# Mutating a minibinder against a DNA repair methyltransferase

The starting design is a helical minibinder of 72 residues. Its target is methylated-DNA--protein-cysteine methyltransferase from the Terrabacteria group.

Target sequence: MTYAAYYFSPLGRIVLMSDGTALTELDFAEGVPKASAVHTQKDLPVFGEVCRWLDVYFAGRDPGALPPLAPHGTAFQQLVWKVLRGIPYGTTTTYGRIAARIAAARGGRMSAQAVGGAVGRNPISILIPCHRVIGADGSLTGYAGGLDKKEYLLELEGAIE

Starting binder: SKIKSVEDVYRIMNFFAQSESLEEFLEKVEKYNPEFLEKARRIYEKFGEKYRLDLAYISFEEIFEEFKRELQ

This is the structural model for those sequences.
């Protein structure tokens, strides 16, 4: 069963999706959102937790503990997203460093390009902090919502100037 | 009272979207800034009764500008 709610941010309307107990998606929505009653937002504790977390985040503070997350994806994607969740607020890392960490944990090699693919498919923006992953030269490289949003989030966190 | 920043607008918009009754909406607004209560009541009357619309179907720009106008 899939539920939807909306959050209005400085970056525009955000669509939240849940399975009833955990957040499954967080996306920037620009068009008419999926038809869902406003009632589903009120009845789900997870949406309340996420909205309170976002209130703190967009006020420029570290919200701390994440609400329950259940992103859907392949086993490899899940592994990469788990590493992303460990990137501290207000910091950045690189695709190569993530790849090296995964390779060390599993034994063997991991390509930064394969990591980049999984990072780009992150279904839960902000809370799974793919915006904190940058190029080795400090370039922002890419972001599903556009580089303007990535820059905004990093500046808000104090991770860049 | 007037808004201090665009943050006030986003907060009131989110309180409205998260509430199913006037009392619930005003409770959230009161905890945030009781000086907005009268303006918040007018917002609820405008959007909660007149349109019978889920705010999700109105463009973000339209919603933002209407709330900003009412809160100024």
């Amino acid at each position: 069963m899939t539920y939807a709610a909306y959050y209005f941010s400085p970056l525009g309307r955000i669509v939240l999706m849940s399975d009833g107990t955990a957040l499954t998606e967080l996306d920037f929505a620009e068009g008419v959102p999926k038809a869902s009653a406003v009632h589903t937002q009120k009845d789900l504790p997870v949406f309340g937790e996420v909205c309170r977390w976002l209130d703190v985040y967009f006020a420029g503070r570290d919200p701390g503990a994440l609400p329950p997350l259940a992103p859907h994806g392949t086993a490899f994607q899940q592994l990469v997203w788990k590493v992303l969740r460990g990137i501290p607020y207000g910091t950045t890392t690189t695709y190569g460093r993530i790849a090296a960490r995964i390779a060390a944990a599993r034994g063997g090699r991991m390509s930064a390009q394969a990591v980049g693919g999984a990072v780009g498919r992150n279904p839960i923006s902000i809370l799974i902090p793919c915006h904190r992953v940058i190029g080795a030269d400090g370039s922002l490289t890419g972001y599903a919502g556009g580089l303007d949003k990535k820059e905004y989030l990093l500046e808000l966190e104090g991770a860049i100037e | 009272s007037k808004i201090k920043s665009v943050e006030d607008v986003y907060r009131i918009m989110n309180f409205f979207a998260q509430s199913e009754s006037l009392e619930e909406f005003l409770e959230k607004v009161e905890k945030y800034n009781p000086e907005f209560l009268e303006k918040a009541r007018r917002i609820y009357e405008k959007f909660g009764e007149k349109y019978r619309l889920d705010l999700a179907y109105i463009s973000f720009e339209e919603i933002f500008e209407e709330f900003k106008r009412e809160l100024q």

The binder's first helix lies along a target strand and the loop after it. Binder Tyr10 rests on target Ser9 and Pro10, binder Asn14 hydrogen-bonds to the backbone of target Phe8, and binder Arg11 forms a salt bridge with target Asp55. Further along, the backbone of binder Ile58 hydrogen-bonds to target Arg13, while binder Met13, Phe60 and Ile63 gather around target Phe8.

All structures and outcomes here are computed predictions about the interface, not measurements. Each round mutates the reference, meaning the best design so far.

1. Suppose someone swaps in p.Glu7Lys + p.Met13Ile + p.Ser59Arg. Would that be an upgrade for binding? No, a predicted downgrade, so the reference stays. Binder Met13 lies against target Phe8, while binder Glu7 and Ser59 only graze the target. The variant cannot be placed reliably, and the cost could come from either added positive charge or from the branched isoleucine.

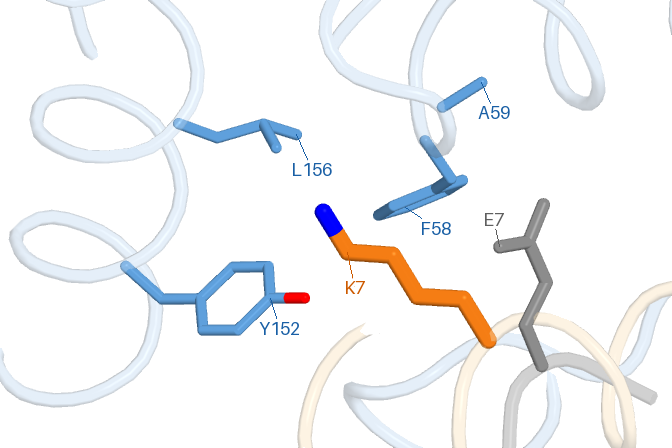
Binder p.Glu7Lys near target Phe58, Ala59, Tyr152 and Leu156, with the old side chain gray, the new one orange and target residues blue. The close-ups each come from a single predicted structure, whose polar contacts are dashed; the text counts only contacts that most of the models share.

2. Would p.Ser59Pro be a step backward for this binder? No, it is a predicted step forward and becomes the reference. Both residues merely brush target Arg13, and binder Tyr57 loses its contact with target Ala35. The contacts don't explain the gain, though proline may stiffen this binder loop.

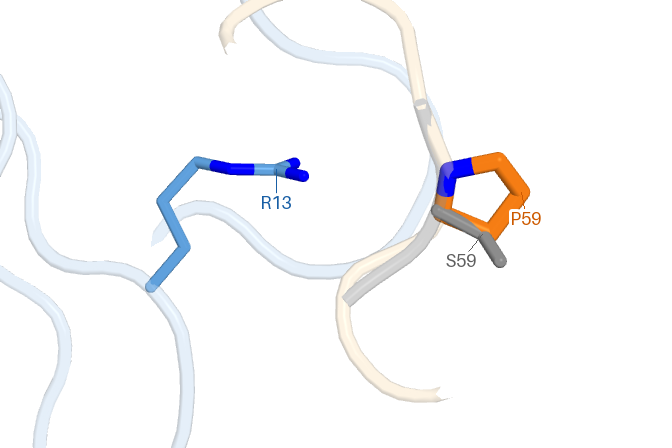
Binder p.Ser59Pro beside target Arg13.

3. How does p.Phe60Asn compare with the reference in affinity? It is predicted to fall short and is dropped. The binder's phenylalanine covers target Phe8, Gly12 and Arg13, whereas asparagine keeps only Gly12. It probably gives up nonpolar contact without earning a hydrogen bond in return.

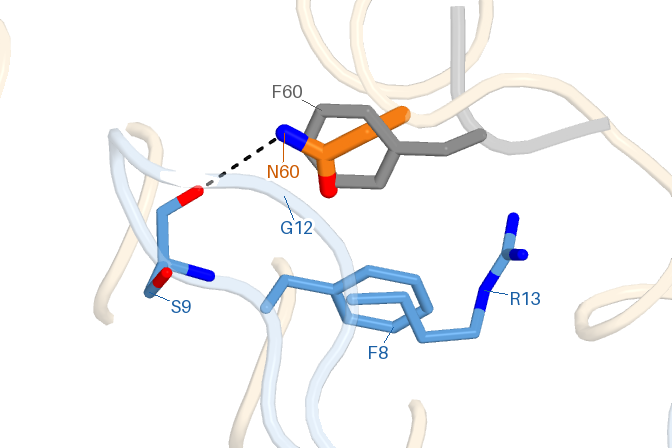
Binder p.Phe60Asn with target Phe8, Ser9, Gly12 and Arg13.

4. Does p.Ala56Gln improve binding over the reference? No, predicted binding is on a par, and alanine stays. Glutamine keeps the contact with target Tyr6, adds a hydrogen bond to it and reaches target Pro33. Binder Gln18 meanwhile slips off target Cys51, which may offset the additions.

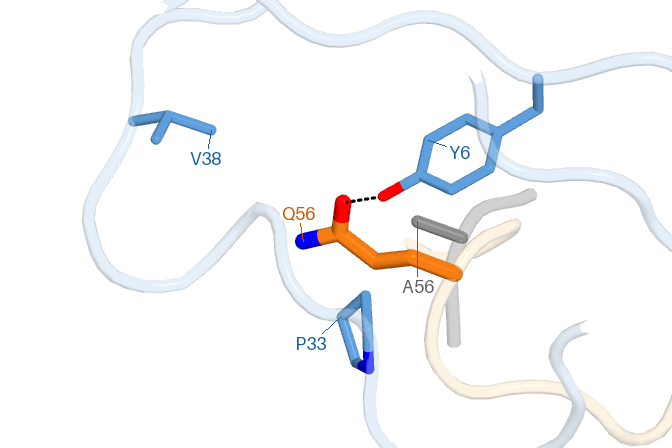
Binder p.Ala56Gln with target Tyr6, Pro33 and Val38.

5. Does p.Tyr10Arg undermine what the reference already does well? Yes, in the prediction it does, and it is set aside. The binder's tyrosine sits against target Ser9 and Pro10; with arginine, no dependable binding arrangement emerges. A flexible, charged side chain seems a poor substitute for a ring on this uncharged loop.

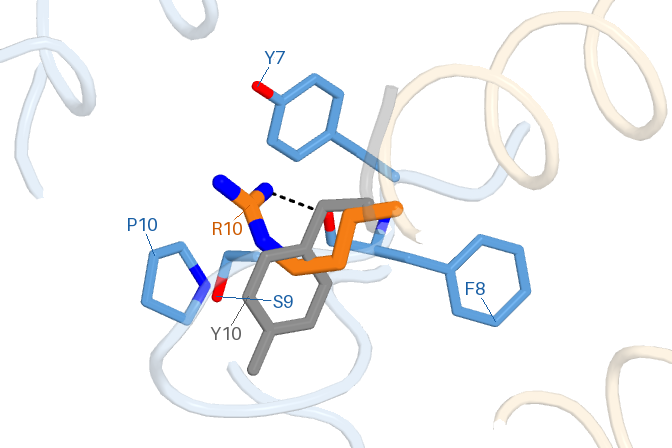
Binder p.Tyr10Arg with target Tyr7, Phe8, Ser9 and Pro10.

6. Does p.Phe60Thr weaken or strengthen binding? It strengthens predicted binding and joins Pro59 in the reference. Threonine keeps phenylalanine's contacts with target Phe8 and Gly12, hydrogen-bonds to the backbone of target Arg13, and engages target Glu30 through both side chain and backbone. Its methyl and hydroxyl groups appear to suit a site that is partly greasy and partly polar, as asparagine does not. Elsewhere, binder Ala17 gains a backbone hydrogen bond to target Lys42.

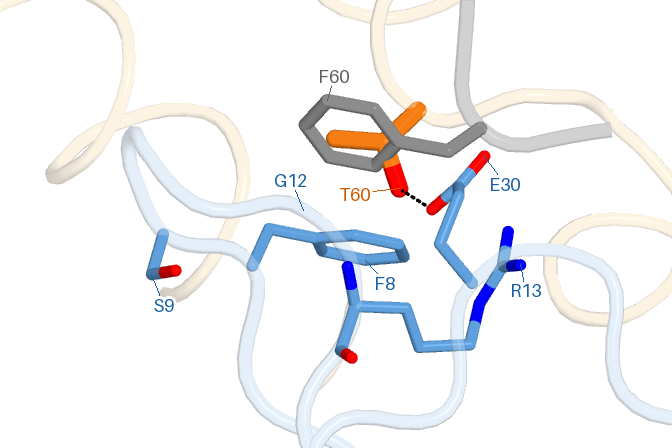
Binder p.Phe60Thr with target Phe8, Ser9, Gly12, Arg13 and Glu30.

7. Would swapping in p.Glu7Asp + p.Asn14Ser + p.Gln18Asn be an upgrade? No, it is a large predicted downgrade and goes no further. The shortened side chains leave the binder's placement uncertain. Binder Asn14 is the likeliest loss, since it touches target Tyr7 and Phe8 and bonds to the latter's backbone, but this round cannot single it out.

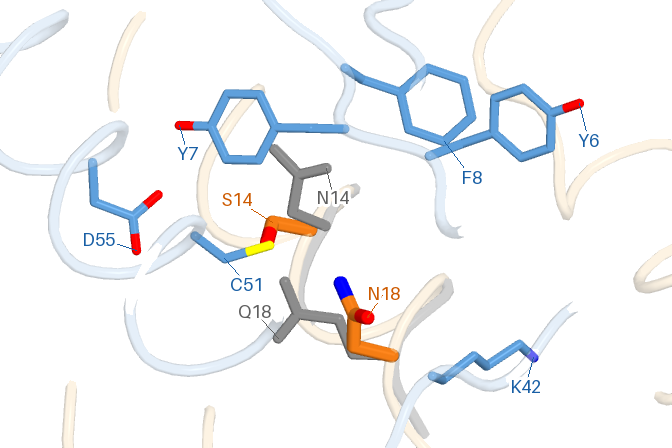
Binder p.Asn14Ser + p.Gln18Asn laid onto the earlier design's pose, with target Tyr6, Tyr7, Phe8, Lys42, Cys51 and Asp55.

8. Would p.Glu7Leu set this binder back? No, the prediction is more like standing still, and the reference holds. Leucine leans on target Ala59 just as glutamate does, suggesting that this contact has no need of a negative charge.

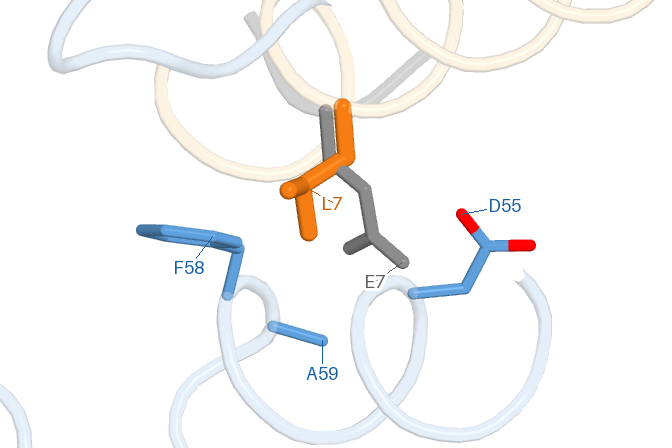
Binder p.Glu7Leu with target Asp55, Phe58 and Ala59.

9. Where does p.Glu7Asp + p.Ala17Val + p.Ile58Thr stand against the reference? Its predicted affinity falls short, so it is discarded. Binder Asp7 only skims target Phe58 and Ala59. Binder Val17 still meets target Phe8 but loses the backbone bond to target Lys42, and binder Thr58 loses the one to target Arg13. Any of these could matter, and side-chain changes can evidently disturb backbone contacts.

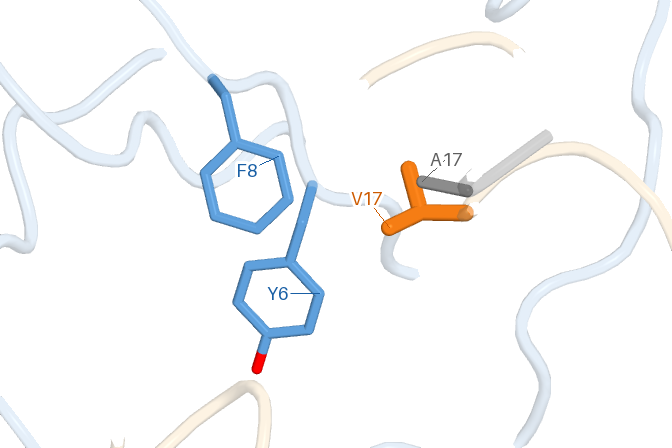
Binder p.Ala17Val with target Tyr6 and Phe8.

10. Does p.Arg11Tyr + p.Ala56Ser bind better than the reference? No, predicted binding declines, and neither mutation is kept. Binder Tyr11 still touches target Asp55 but cannot form arginine's salt bridge, while binder Ser56, like alanine, makes only glancing contacts. The lost charge pair is a plausible cause, even though a like-charge encounter with target Arg61 also disappears.

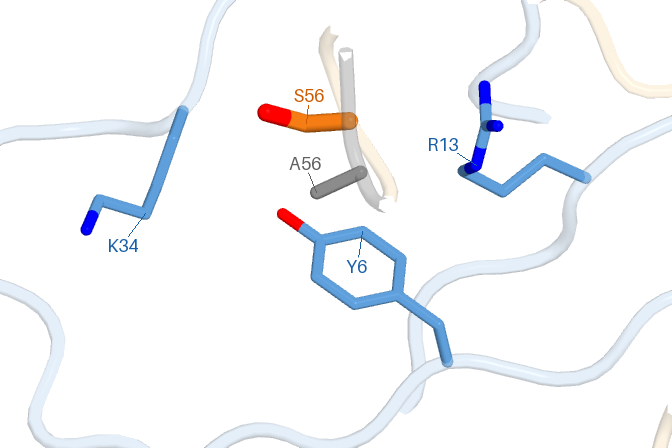
Binder p.Ala56Ser with target Tyr6, Arg13 and Lys34.

11. Does p.Tyr10Met undercut the reference's strengths? Yes, the model says it does, so tyrosine remains. In this reference the binder's ring spans target Phe8, Ser9 and Pro10, and methionine misses Pro10. Aromatic rings often stack well on proline, which may be why a flexible nonpolar chain is not enough.

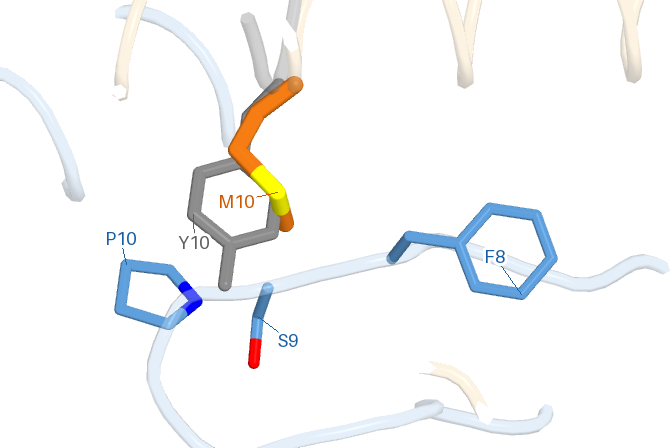
Binder p.Tyr10Met with target Phe8, Ser9 and Pro10.

12. Is binding weaker or stronger with p.Tyr57Ala + p.Thr60Leu? It is predicted to be far weaker, and the pair is dropped. Binder Leu60 keeps target Phe8 and Gly12 but loses the hydrogen bonds to target Arg13 and Glu30, and the binder shifts position. Binder Tyr57 has no stable contact here, and alanine only brushes target Pro33. The missing hydroxyl at binder position 60 is the natural suspect, though it is not isolated.

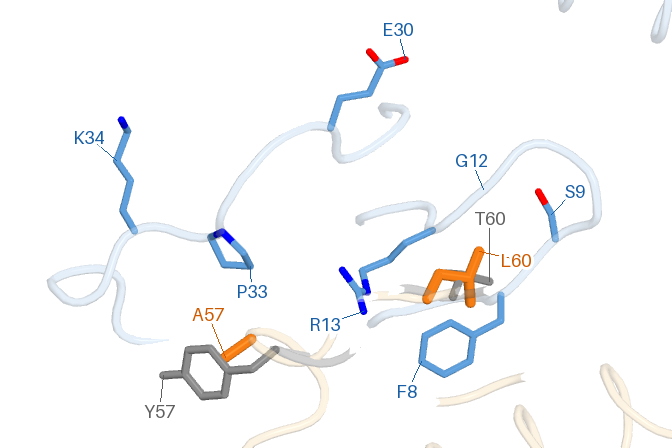
Binder p.Tyr57Ala + p.Thr60Leu with target Phe8, Ser9, Gly12, Arg13, Glu30, Pro33 and Lys34.

13. Suppose p.Tyr10Val goes in. Is that an upgrade? No, a steep predicted downgrade that leaves the reference in place. Tyrosine's contact with target Phe8, Ser9 and Pro10 gives way to a complex that cannot be modelled with confidence. Valine is probably too short to cover that surface and, like arginine and methionine, offers no ring.

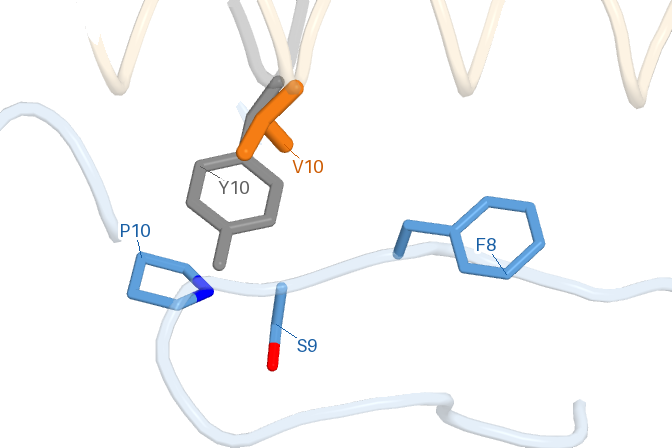
Binder p.Tyr10Val with target Phe8, Ser9 and Pro10.

14. Would p.Glu7Met + p.Ala56Pro + p.Pro59Ser be a step backward? No, the trio is a predicted step forward and becomes the reference, undoing the mutation from round 2. Binder Met7 settles against target Phe58, where glutamate meets Ala59, while binder positions 56 and 59 stay at the fringe. Methionine against an aromatic ring is a favorable pairing, but the credit belongs to the set.

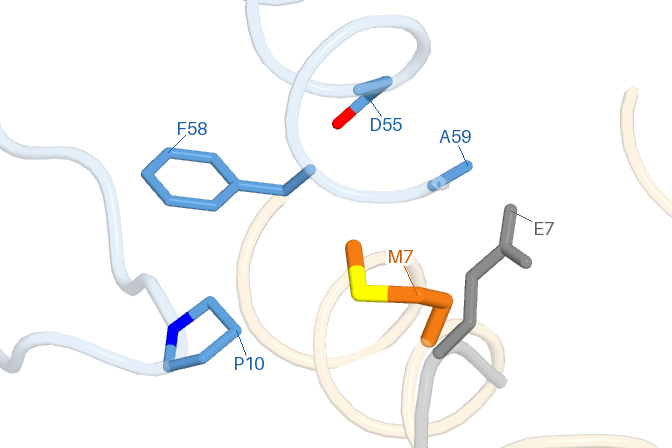
Binder p.Glu7Met with target Pro10, Asp55, Phe58 and Ala59.

15. How does p.Arg52Gln measure up in affinity? It matches the reference closely in the prediction and is not adopted. The binder's arginine has no lasting target contact, and glutamine just grazes target Lys42, so little seems to be at stake here.

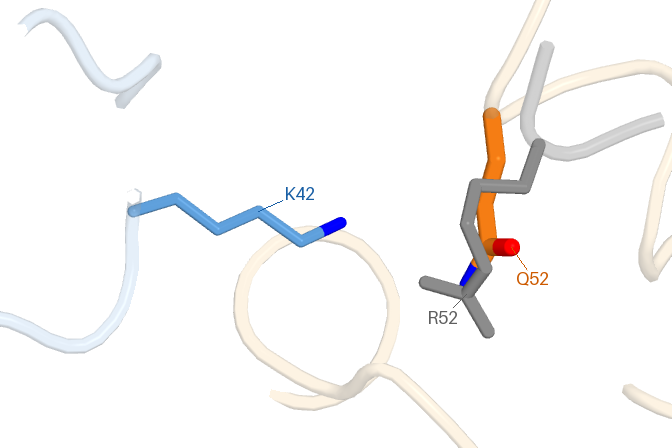
Binder p.Arg52Gln near target Lys42.

16. Has binding improved with p.Asn14Met + p.Gln18His + p.Leu55Tyr? No, predicted binding declines sharply, and the reference stands. Binder Asn14 bonds to the backbone of target Phe8, the backbone of binder Leu55 bonds to target Arg13, and binder Gln18 brushes target Cys51. The variant finds no reliable placement. As in round 7, replacing Asn14 is a suspect, although the bulkier Tyr55 could also be responsible.

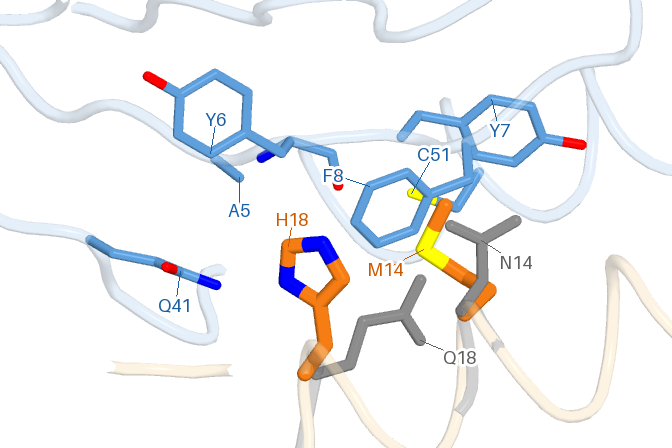
Binder p.Asn14Met + p.Gln18His laid onto the earlier design's pose, with target Ala5, Tyr6, Tyr7, Phe8, Gln41 and Cys51.

17. Does p.Phe15Ala + p.Glu27Lys undermine the reference? No, it is predicted to build on it, and both mutations are carried forward. Neither position holds a target contact before or after. However, binder Met7 now reaches target Asp55, and binder Tyr32 meets target Arg52. The effect looks indirect, perhaps a resettling of the binder's first two helices.

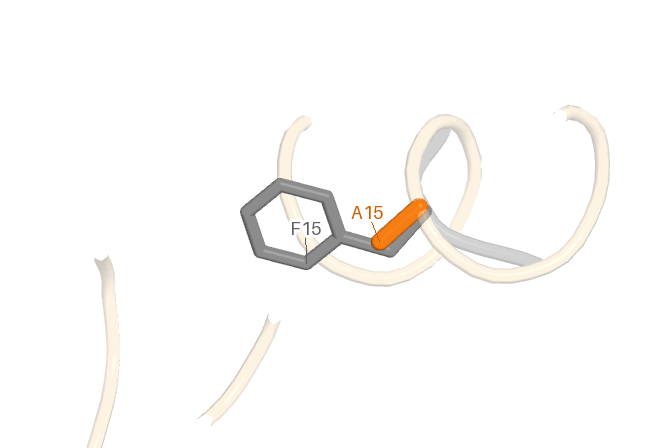
Binder p.Phe15Ala, with no target residue close enough to be drawn.

18. Does p.Ile63Leu weaken or strengthen binding? It weakens predicted binding, so isoleucine stays. Both isomers touch target Phe8, but the two contacts gained in round 17 vanish, even as binder Arg11 regains its salt bridge with target Asp55. The different branching may alter how the binder sits.

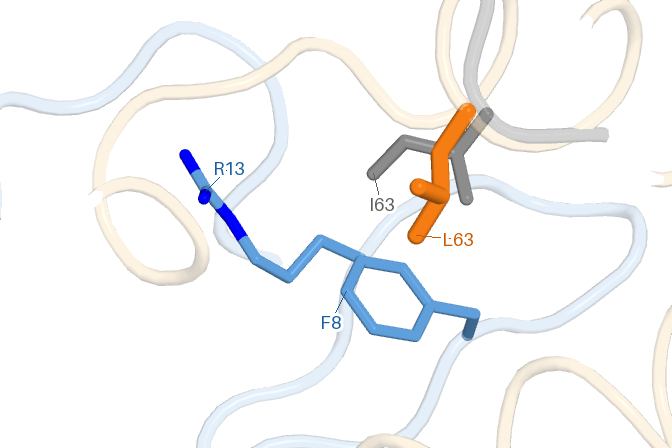
Binder p.Ile63Leu with target Phe8 and Arg13.

19. Would swapping in p.Tyr57Thr be an upgrade? No, a predicted downgrade, and it is left out. The binder's tyrosine now lies against target Lys34, which threonine seems too short to reach. The contacts gained in round 17 also go, and the return of binder Arg11's salt bridge and Ala17's backbone bond apparently does not compensate.

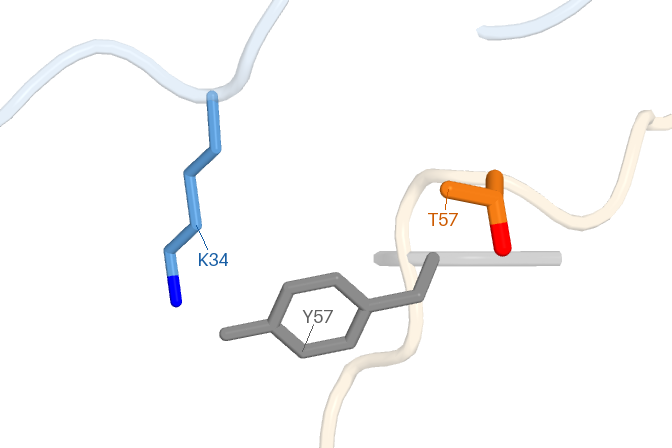
Binder p.Tyr57Thr near target Lys34.

The best design overall comes from round 17 and differs from the start by p.Glu7Met + p.Phe15Ala + p.Glu27Lys + p.Ala56Pro + p.Phe60Thr. Its interface is modelled with confidence, and its predicted binding is far better than the starting design's.

Final binder: SKIKSVMDVYRIMNAFAQSESLEEFLKKVEKYNPEFLEKARRIYEKFGEKYRLDLPYISTEEIFEEFKRELQ

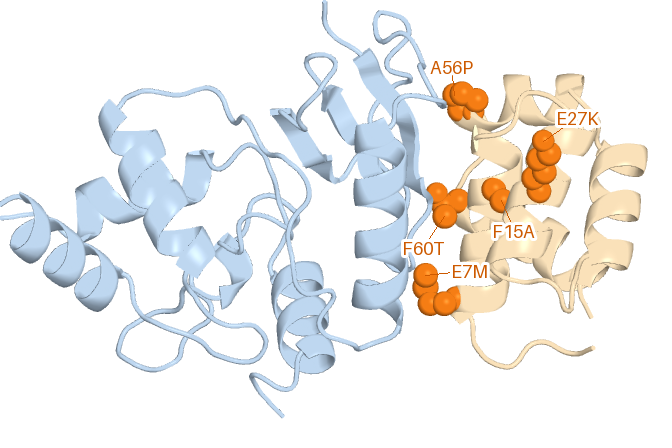
The whole final complex, with the target pale blue, the binder pale orange and the side chains that differ from the start as orange spheres.

The predictions favor a binder that surrounds target Phe8, here with Tyr10, Met13, Asn14, Ala17, Leu55, Thr60 and Ile63. The clearest single-mutation evidence supports an aromatic ring at binder position 10 to cover target Pro10, and threonine at binder position 60 to combine nonpolar contact with hydrogen bonds to target Arg13 and Glu30. They also prefer isoleucine to leucine at binder position 63, and tyrosine to threonine at 57, beside target Lys34.

Combined mutations give more tentative support to binder Met7 by target Phe58, Arg11 by target Asp55, and Asn14 bonded to the target strand. The modelled interface also uses backbone bonds from binder Leu55 and Ile58 to target Arg13, while binder positions 52 and 56 tolerate some change. The predictions argue against removing the ring at binder position 10, putting a residue at 60 that misses threonine's hydrogen bonds, or assuming that an extra polar contact alone makes a design better.